Tuning a nanobody against a Rieske protein

The surface this nanobody covers lies on a Rieske (2Fe-2S) protein from Pedobacter. It combines strands bearing a tryptophan, an arginine and glutamates, a pair of serines in a helix, and loops that present proline, isoleucine and histidine.

The target sequence, possibly one domain of the protein: MQWIKVLDYLPEPESMVQIKVYHKKINITQYQHQFYAFASKCPHAGADLSSAWCEEGYIICPIHRYGYCLKTGKGKIGQGDYLRTYPLKIEDNGVLSK

The starting nanobody: QVQLQESGGGLVQAGGSLRLSCTTSGLVSSINVVSWFRQAPGEEREFVGAIIAKDGITDYADSVKGRFTISRDNAKNTFYLQMNSLKTEDTAVYYCAAVVNLGRGITKYKEYWGQGTQVTVSS

Predicted starting complex, target first:
Amino acid sequence: MQWIKVLDYLPEPESMVQIKVYHKKINITQYQHQFYAFASKCPHAGADLSSAWCEEGYIICPIHRYGYCLKTGKGKIGQGDYLRTYPLKIEDNGVLSK
Amino acid sequence: QVQLQESGGGLVQAGGSLRLSCTTSGLVSSINVVSWFRQAPGEEREFVGAIIAKDGITDYADSVKGRFTISRDNAKNTFYLQMNSLKTEDTAVYYCAAVVNLGRGITKYKEYWGQGTQVTVSS
């Protein structure tokens, strides 16, 4: 897999942007000075995570309130699921993903 | 701040219908999502359904899907839970909750709760 430039700027602290990469949509956010990328849809019921928020390092689905660790994608205890995450590389004036 | 007040609860026979209201005030333009929860005595609080403020998309717990519908009236700052084909197991205190965007950023959200309204379904 190749690194693809997905943004030509760095997202603002605690901001989240949703972008289309090939045939998928992903969210990119900066949280506590680190950048994370994750799938656009909640793995539980498919809710759009562009309306999600973050609590204690977890992305919270706005519908069923399922939470997923930003770093690993792992659901909270008892959920048994994962949110797809994507590797990021930060370069001058941009963000790459694969 | 957002304040929420539920109304419309009461006693209804199984098979009947009720409409609950959740009237919101304060920073209502900053509401991100409105959700309904319920809690029966001795049980944990249970998700019922939610509506996303920006696009009106809804989803529901499996136990109420097809029987309950969430809607809103923007002019009245009110969200509704229409409950049809009620069953005795729907007996609970129903709460509305709103998650509000208090500023810029994904960590600037806060959840506000109403005080609840009792729904009792008799057989």

All structures and outcomes here are a model's predictions, plausible but untested by experiment.

The nanobody meets the target with its three variable loops, CDR1, CDR2 and CDR3, and with framework residue F47. Each step mutates the parent sequence, meaning the best design so far, and is compared with it. Mutations are carried forward only when the variant ranks higher.

Step 1. What does A50K, in CDR2, do to the design?

Result: It ranks far lower. Binder A50 rests against target I63, and with lysine the model finds no reliable binding arrangement. A long, charged side chain probably fits poorly where a methyl group meets a hydrophobic surface.

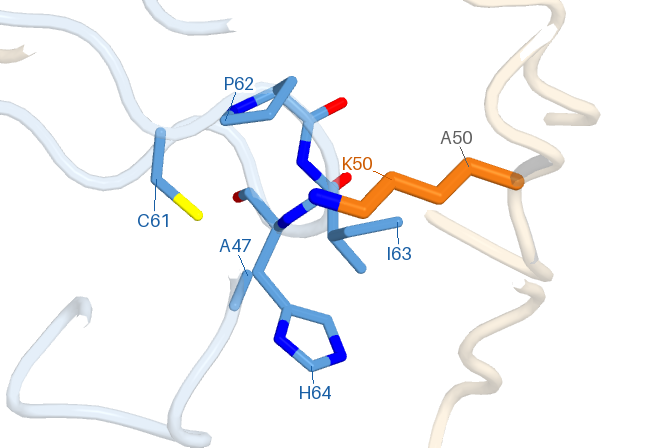
A50K is shown with the old side chain in gray, the new one in orange and target residues, including P62, I63 and H64, in blue. In every panel, a dashed line is a polar contact in that particular model; some don't hold up in repeat predictions, and the text doesn't count them.

Step 2. How do two glutamates in CDR3, G105E and T107E, fare?

Result: The calculation strongly disfavors them. Binder G105 grazes target E14, while T107 hydrogen-bonds to it and also touches target Y31 and C54. The variant cannot be placed with confidence. Repulsion from E14 is a reasonable guess, though neither mutation is tested alone.

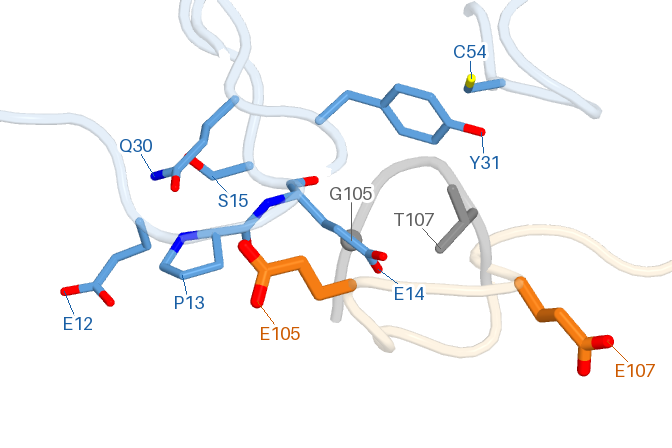
G105E and T107E are shown with target E14, Y31 and C54.

Step 3. What if S35L in CDR1 is paired with I106T in CDR3?

Result: Predicted affinity decreases sharply. Leucine cannot make the hydrogen bond from binder S35 to target R65, and threonine offers less hydrophobic surface than I106 to target T29 and C54. Either loss could explain why no dependable complex emerges.

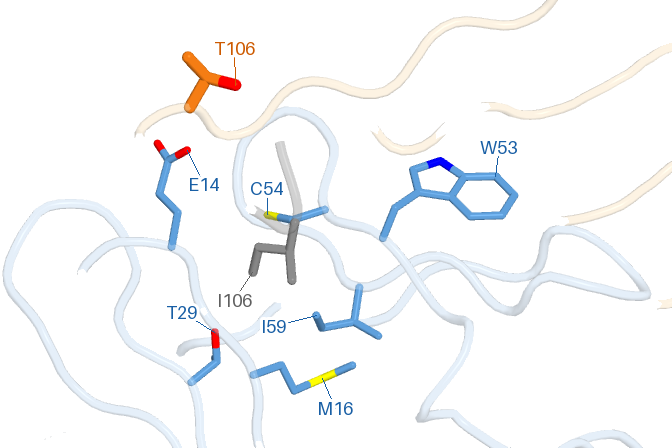
I106T appears beside target E14, T29 and C54.

Step 4. How does CDR3 respond to V99F and T107L?

Result: By the model, the variant is much less likely to bind, and its position is uncertain. Binder V99 lies against target W53, where phenylalanine may be too bulky. Leucine at 107 also lacks a hydroxyl to offer target E14.

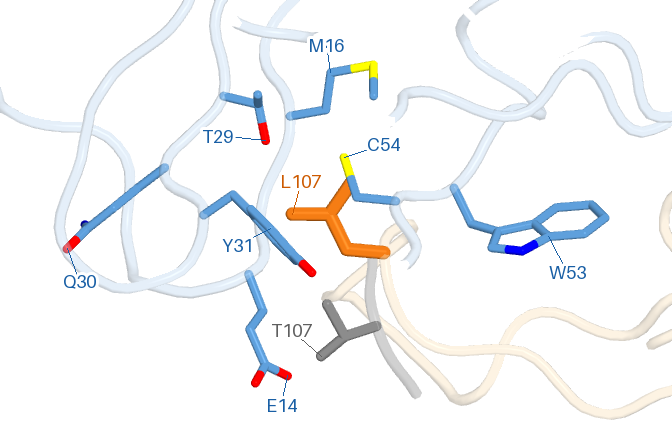
T107L is drawn with target E14, Y31 and C54.

Step 5. What follows from N32P in CDR1?

Result: This mutation is predicted to be very harmful. Binder N32 hydrogen-bonds to the backbone of target S51. Proline cannot donate that bond and restricts the loop's shape, either of which may be why the model settles on no clear complex.

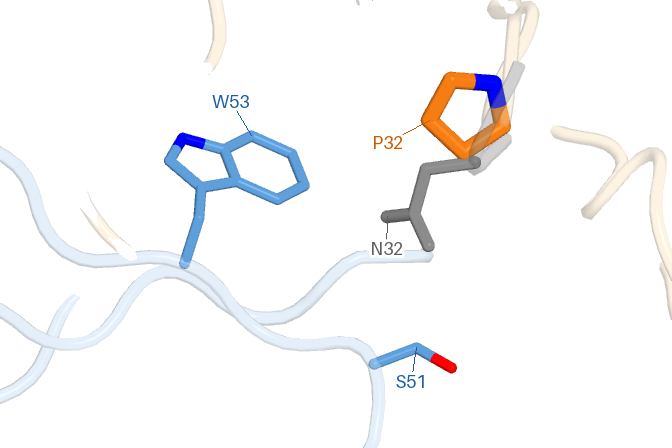
N32P is shown near target S51 and W53.

Step 6. What about V33L in CDR1 with A50F in CDR2?

Result: The pair ranks far lower, with no trustworthy placement. In the parent sequence, V33 touches target W53 and A50 touches target I63. Both replacements stay hydrophobic but grow, so crowding is a plausible cause, as it is for A50K.

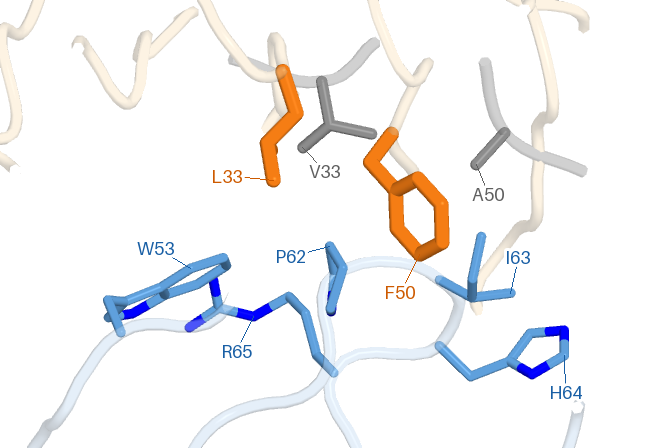
V33L and A50F appear with target W53, P62 and I63.

Step 7. Where do V28I in CDR1 and N101R in CDR3 leave the design?

Result: It ranks higher, and this variant becomes the parent sequence. Binder position 28 has no lasting contact with the target before or after. Neither does N101, but R101 hydrogen-bonds to the backbone of target A52. Arginine's long reach and hydrogen-bond donors suit a backbone carbonyl, so this bond may contribute, although the mutations are not separated.

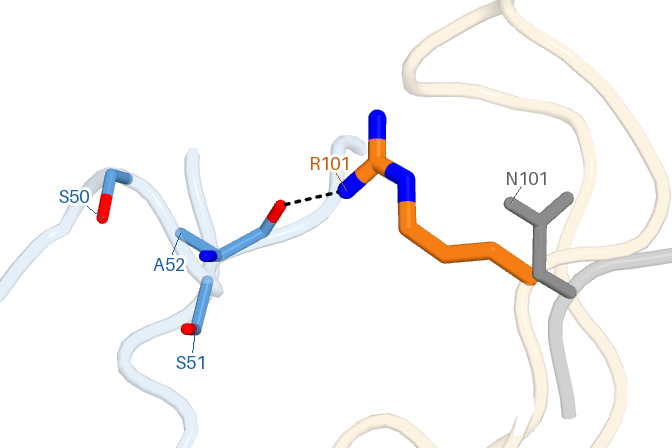
N101R is shown with target S50, S51 and A52.

Step 8. What happens with I106F and E111Q, both in CDR3?

Result: Predicted affinity decreases greatly. Binder I106 makes backbone hydrogen bonds with target E14 and C54 and nestles against target M16 and T29, while binder E111 forms a salt bridge with target R65. The variant adds bulk at one site and removes the charge at the other, and it yields no reliable structure to show which matters.

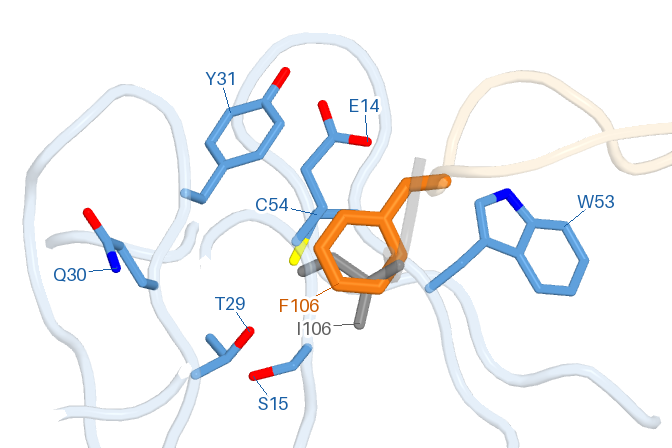
I106F is drawn among target E14, T29, Y31 and C54.

Step 9. How do S35K in CDR1 and G105D in CDR3 work out?

Result: They are strongly disfavored by the calculation. Binder position 35 trades its hydrogen bond to target R65 for one to the backbone of target P62. Binder D105 puts negative charge beside target E14, and T107 loses its bond to that glutamate. New hydrogen bonds from binder D59 and R101 do not compensate. As in step 2, repulsion near E14 may be involved.

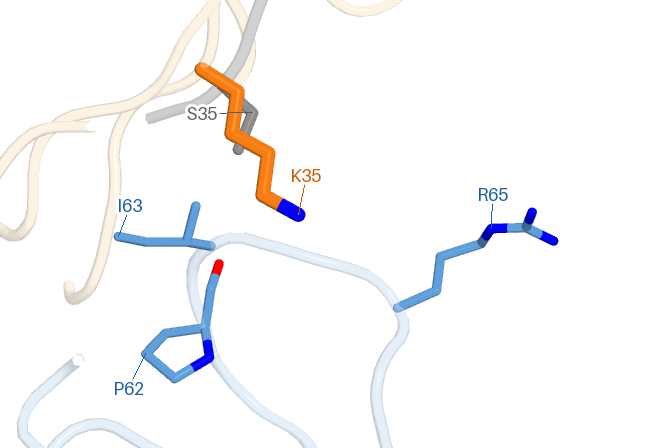
S35K appears with target P62, I63 and R65.

Step 10. What does the charge reversal D59R do in CDR2?

Result: The design becomes much less likely to bind, by the model. Binder D59 lies against target H64, whereas arginine leans on target I63, and binder F37 picks up a contact with target R65. Leaving H64 or adding positive charge may be costly, but these modest shifts do not fully explain so large a drop.

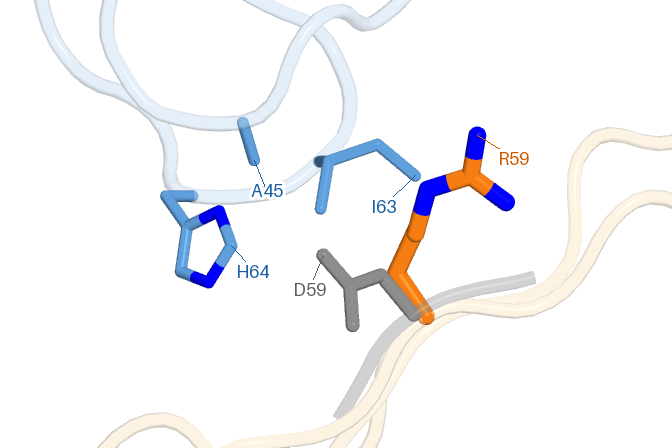
D59R is shown beside target A45, I63 and H64.

Step 11. How do two threonines in CDR3, V99T and R104T, compare with the parent sequence?

Result: The variant ranks lower. Binder T99 keeps the contact with target W53 and adds a hydrogen bond to target R65. However, the salt bridge from binder R104 to target E12 is gone, and binder V33 and I52 lose touch with target W53 and P62, respectively. The new bond apparently does not repay these losses.

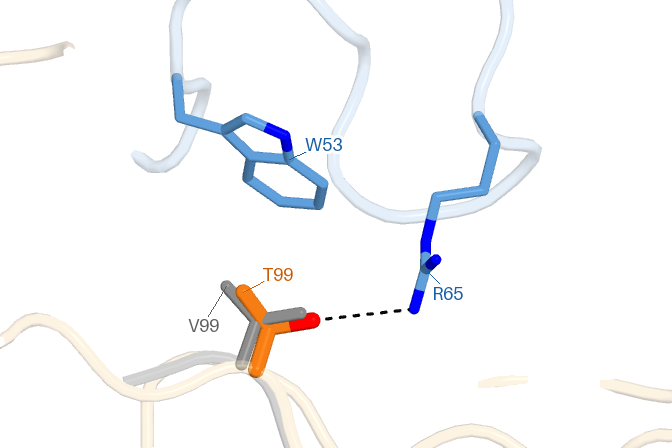
V99T is drawn with target W53 and R65.

Step 12. What comes of D59Y in CDR2 together with V99L in CDR3?

Result: The combination is predicted to be very harmful. Binder Y59 leaves target H64 for A47 and I63, and binder L99 reaches target P62 as well as W53. Despite other added contacts, CDR1 loses its links from N32, V33 and S35 to target S51, W53 and R65. The larger side chains may be nudging that loop away.

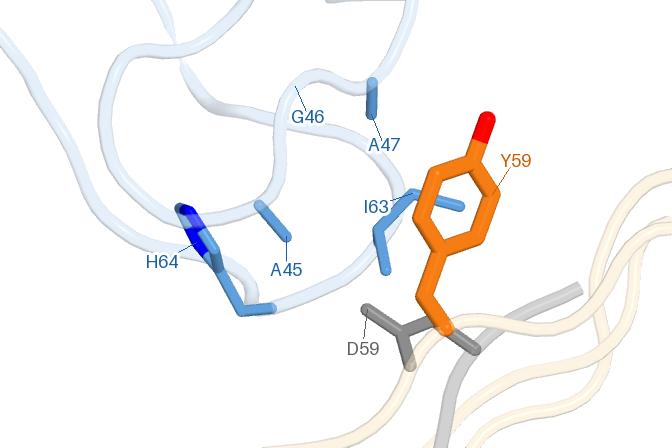
D59Y appears near target A47, I63 and H64.

Step 13. What is the effect of R101S and R104Y in CDR3?

Result: Predicted affinity decreases. Binder S101 no longer reaches the backbone of target A52, and Y104 exchanges the salt bridge with target E12 for contact with target S15. This fits a useful role for the arginines without showing which counts more.

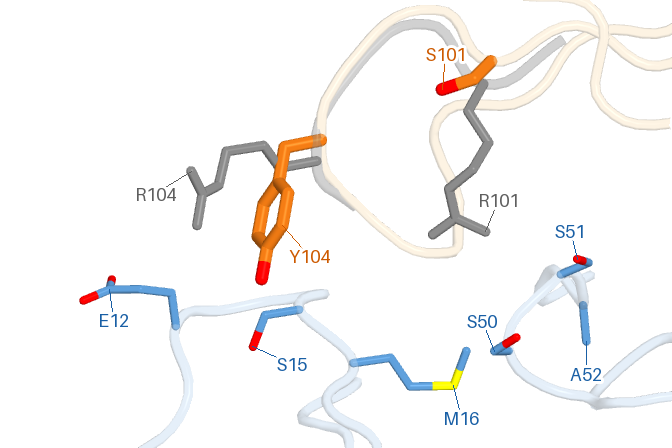
R101S and R104Y are shown with target E12, S15 and A52.

Step 14. How does I52F fare in CDR2?

Result: It ranks far lower. Binder I52 fits against target P62 and I63, and the phenylalanine variant has no convincing placement. Both side chains are hydrophobic, so the likely difficulty is the size and flat shape of the ring.

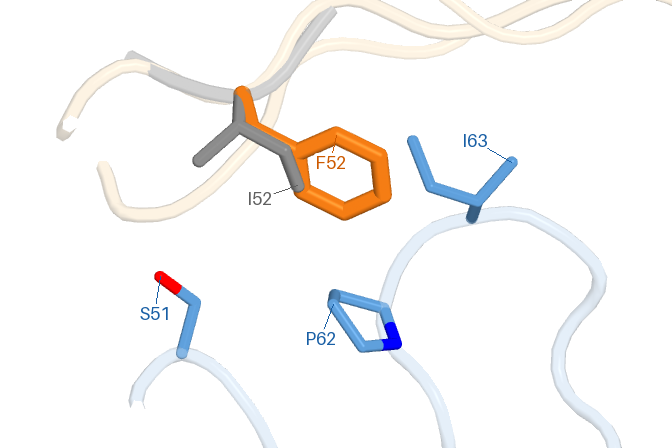
I52F is drawn beside target S51, P62 and I63.

Step 15. What do the conservative mutations V33I in CDR1 and E111D in CDR3 bring?

Result: The calculation disfavors them heavily. Binder D111 keeps the salt bridge with target R65, but I33 moves from target W53 to P62 and I63. Binder I52 loses its contact with P62, and binder N32 and K54 lose their hydrogen bonds to the target's serines. Even small size changes seem able to unsettle neighboring residues.

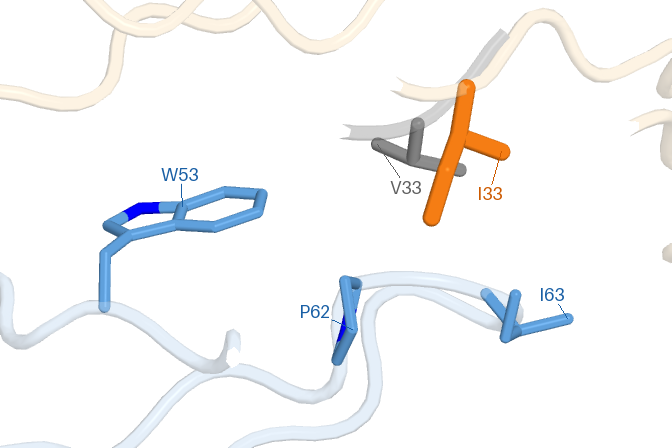
V33I appears with target W53, P62 and I63.

Step 16. What if I106F in CDR3 comes with K54Q in CDR2?

Result: The variant is less likely to bind, by the model. Binder F106 retains its backbone bonds and touches a wider patch, including target F38, I59 and L70. Meanwhile, the hydrogen bond from binder position 54 to target S50 disappears, as does the salt bridge from R104 to target E12. Wider contact therefore need not mean a better design. The steeper fall in step 8 hints that E111Q carries a cost of its own.

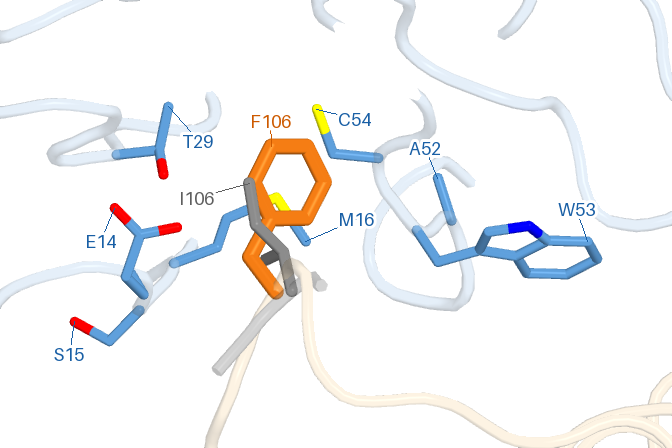
I106F is shown among target M16, T29, W53 and C54.

Step 17. How does Y109N in CDR3 affect the design?

Result: Predicted affinity decreases steeply. Binder Y109 lies against target W53 and E55 and hydrogen-bonds to the latter. Asparagine keeps only the W53 contact, and binder K54 also loses its bond to target S50. Tyrosine probably suits this site by combining a broad ring with a far-reaching hydroxyl.

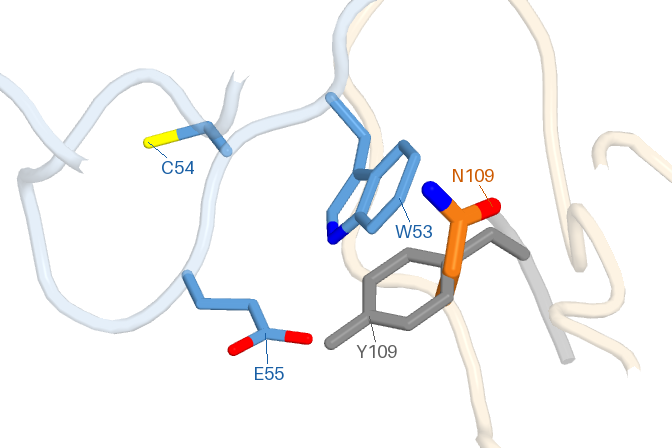
Y109N is drawn with target W53, C54 and E55.

Step 18. What about N32G in CDR1 alongside E111D in CDR3?

Result: Together they rank far lower. Binder G32 gives up the hydrogen bond to target S51, and binder V33, S35 and I52 lose contacts with target W53, R65 and P62, respectively. D111 again keeps its salt bridge. Glycine may loosen CDR1, but the shorter acid, shared with step 15, could also be responsible.

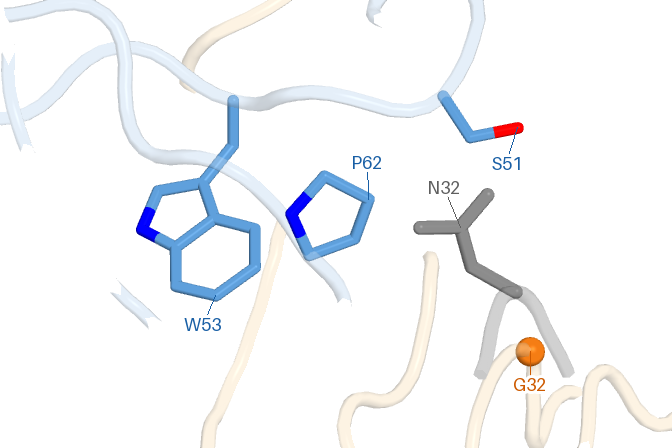
N32G appears near target S51, W53 and P62.

Step 19. What does I57F do in CDR2?

Result: It is predicted to be helpful and joins the parent sequence. Binder I57 only brushes target I63, whereas F57 lies across target G46, A47 and I63. The small glycine and alanine plausibly leave room for a ring. Binder D59 gains a hydrogen bond to target H64, and R101 gains one to the backbone of target S50. Binder R104 swaps its salt bridge with target E12 for a backbone bond with target M16, while T107 loses its packing against target E14 but keeps the hydrogen bond.

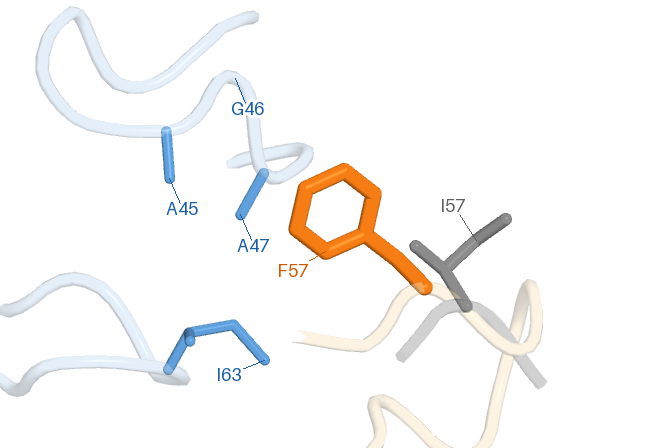
I57F is shown with target G46, A47 and I63.

The best design overall carries V28I, N101R and I57F. It ranks far higher than the start, and its interface is predicted with confidence.

Its sequence: QVQLQESGGGLVQAGGSLRLSCTTSGLISSINVVSWFRQAPGEEREFVGAIIAKDGFTDYADSVKGRFTISRDNAKNTFYLQMNSLKTEDTAVYYCAAVVRLGRGITKYKEYWGQGTQVTVSS

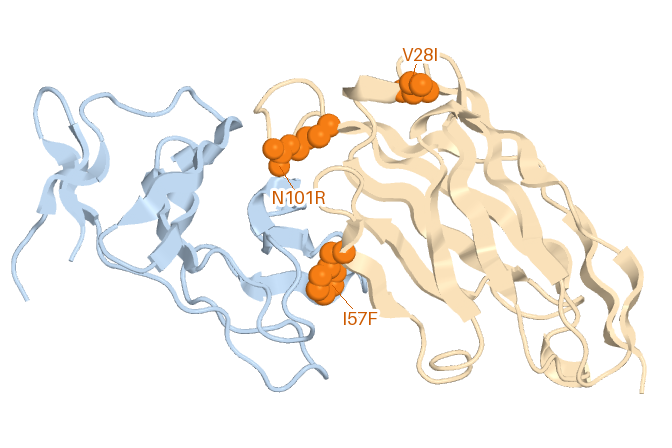
The whole final complex shows the target in pale blue and the binder in pale orange, with side chains that differ from the start as orange spheres.

What does this target want from a binder? The predictions favor closely fitted hydrophobic side chains over target W53, P62 and I63: valines at binder positions 33 and 99, alanine at 50 and isoleucine at 52, with F47 alongside. Aromatic rings are favored at binder 57, covering target G46 and A47, and at 109, where tyrosine meets target W53 and E55.

Around that center, the predictions favor matched polar partners. Binder N32, K54 and R101 hydrogen-bond to the target stretch from S50 to A52, binder S35 and E111 engage target R65, and binder D59 meets target H64. In CDR3, R104 and I106 bond to the target's backbone, and T107 bonds to target E14. Many of these positions change only in pairs, so their individual importance is less certain.

The calculation argues against enlarging binder positions 33, 50, 52 or 99, placing acids near target E14, and giving up established hydrogen bonds in exchange for more contact. Added size is favored in variants that change residues with little or no contact to begin with and leave the existing interface largely intact.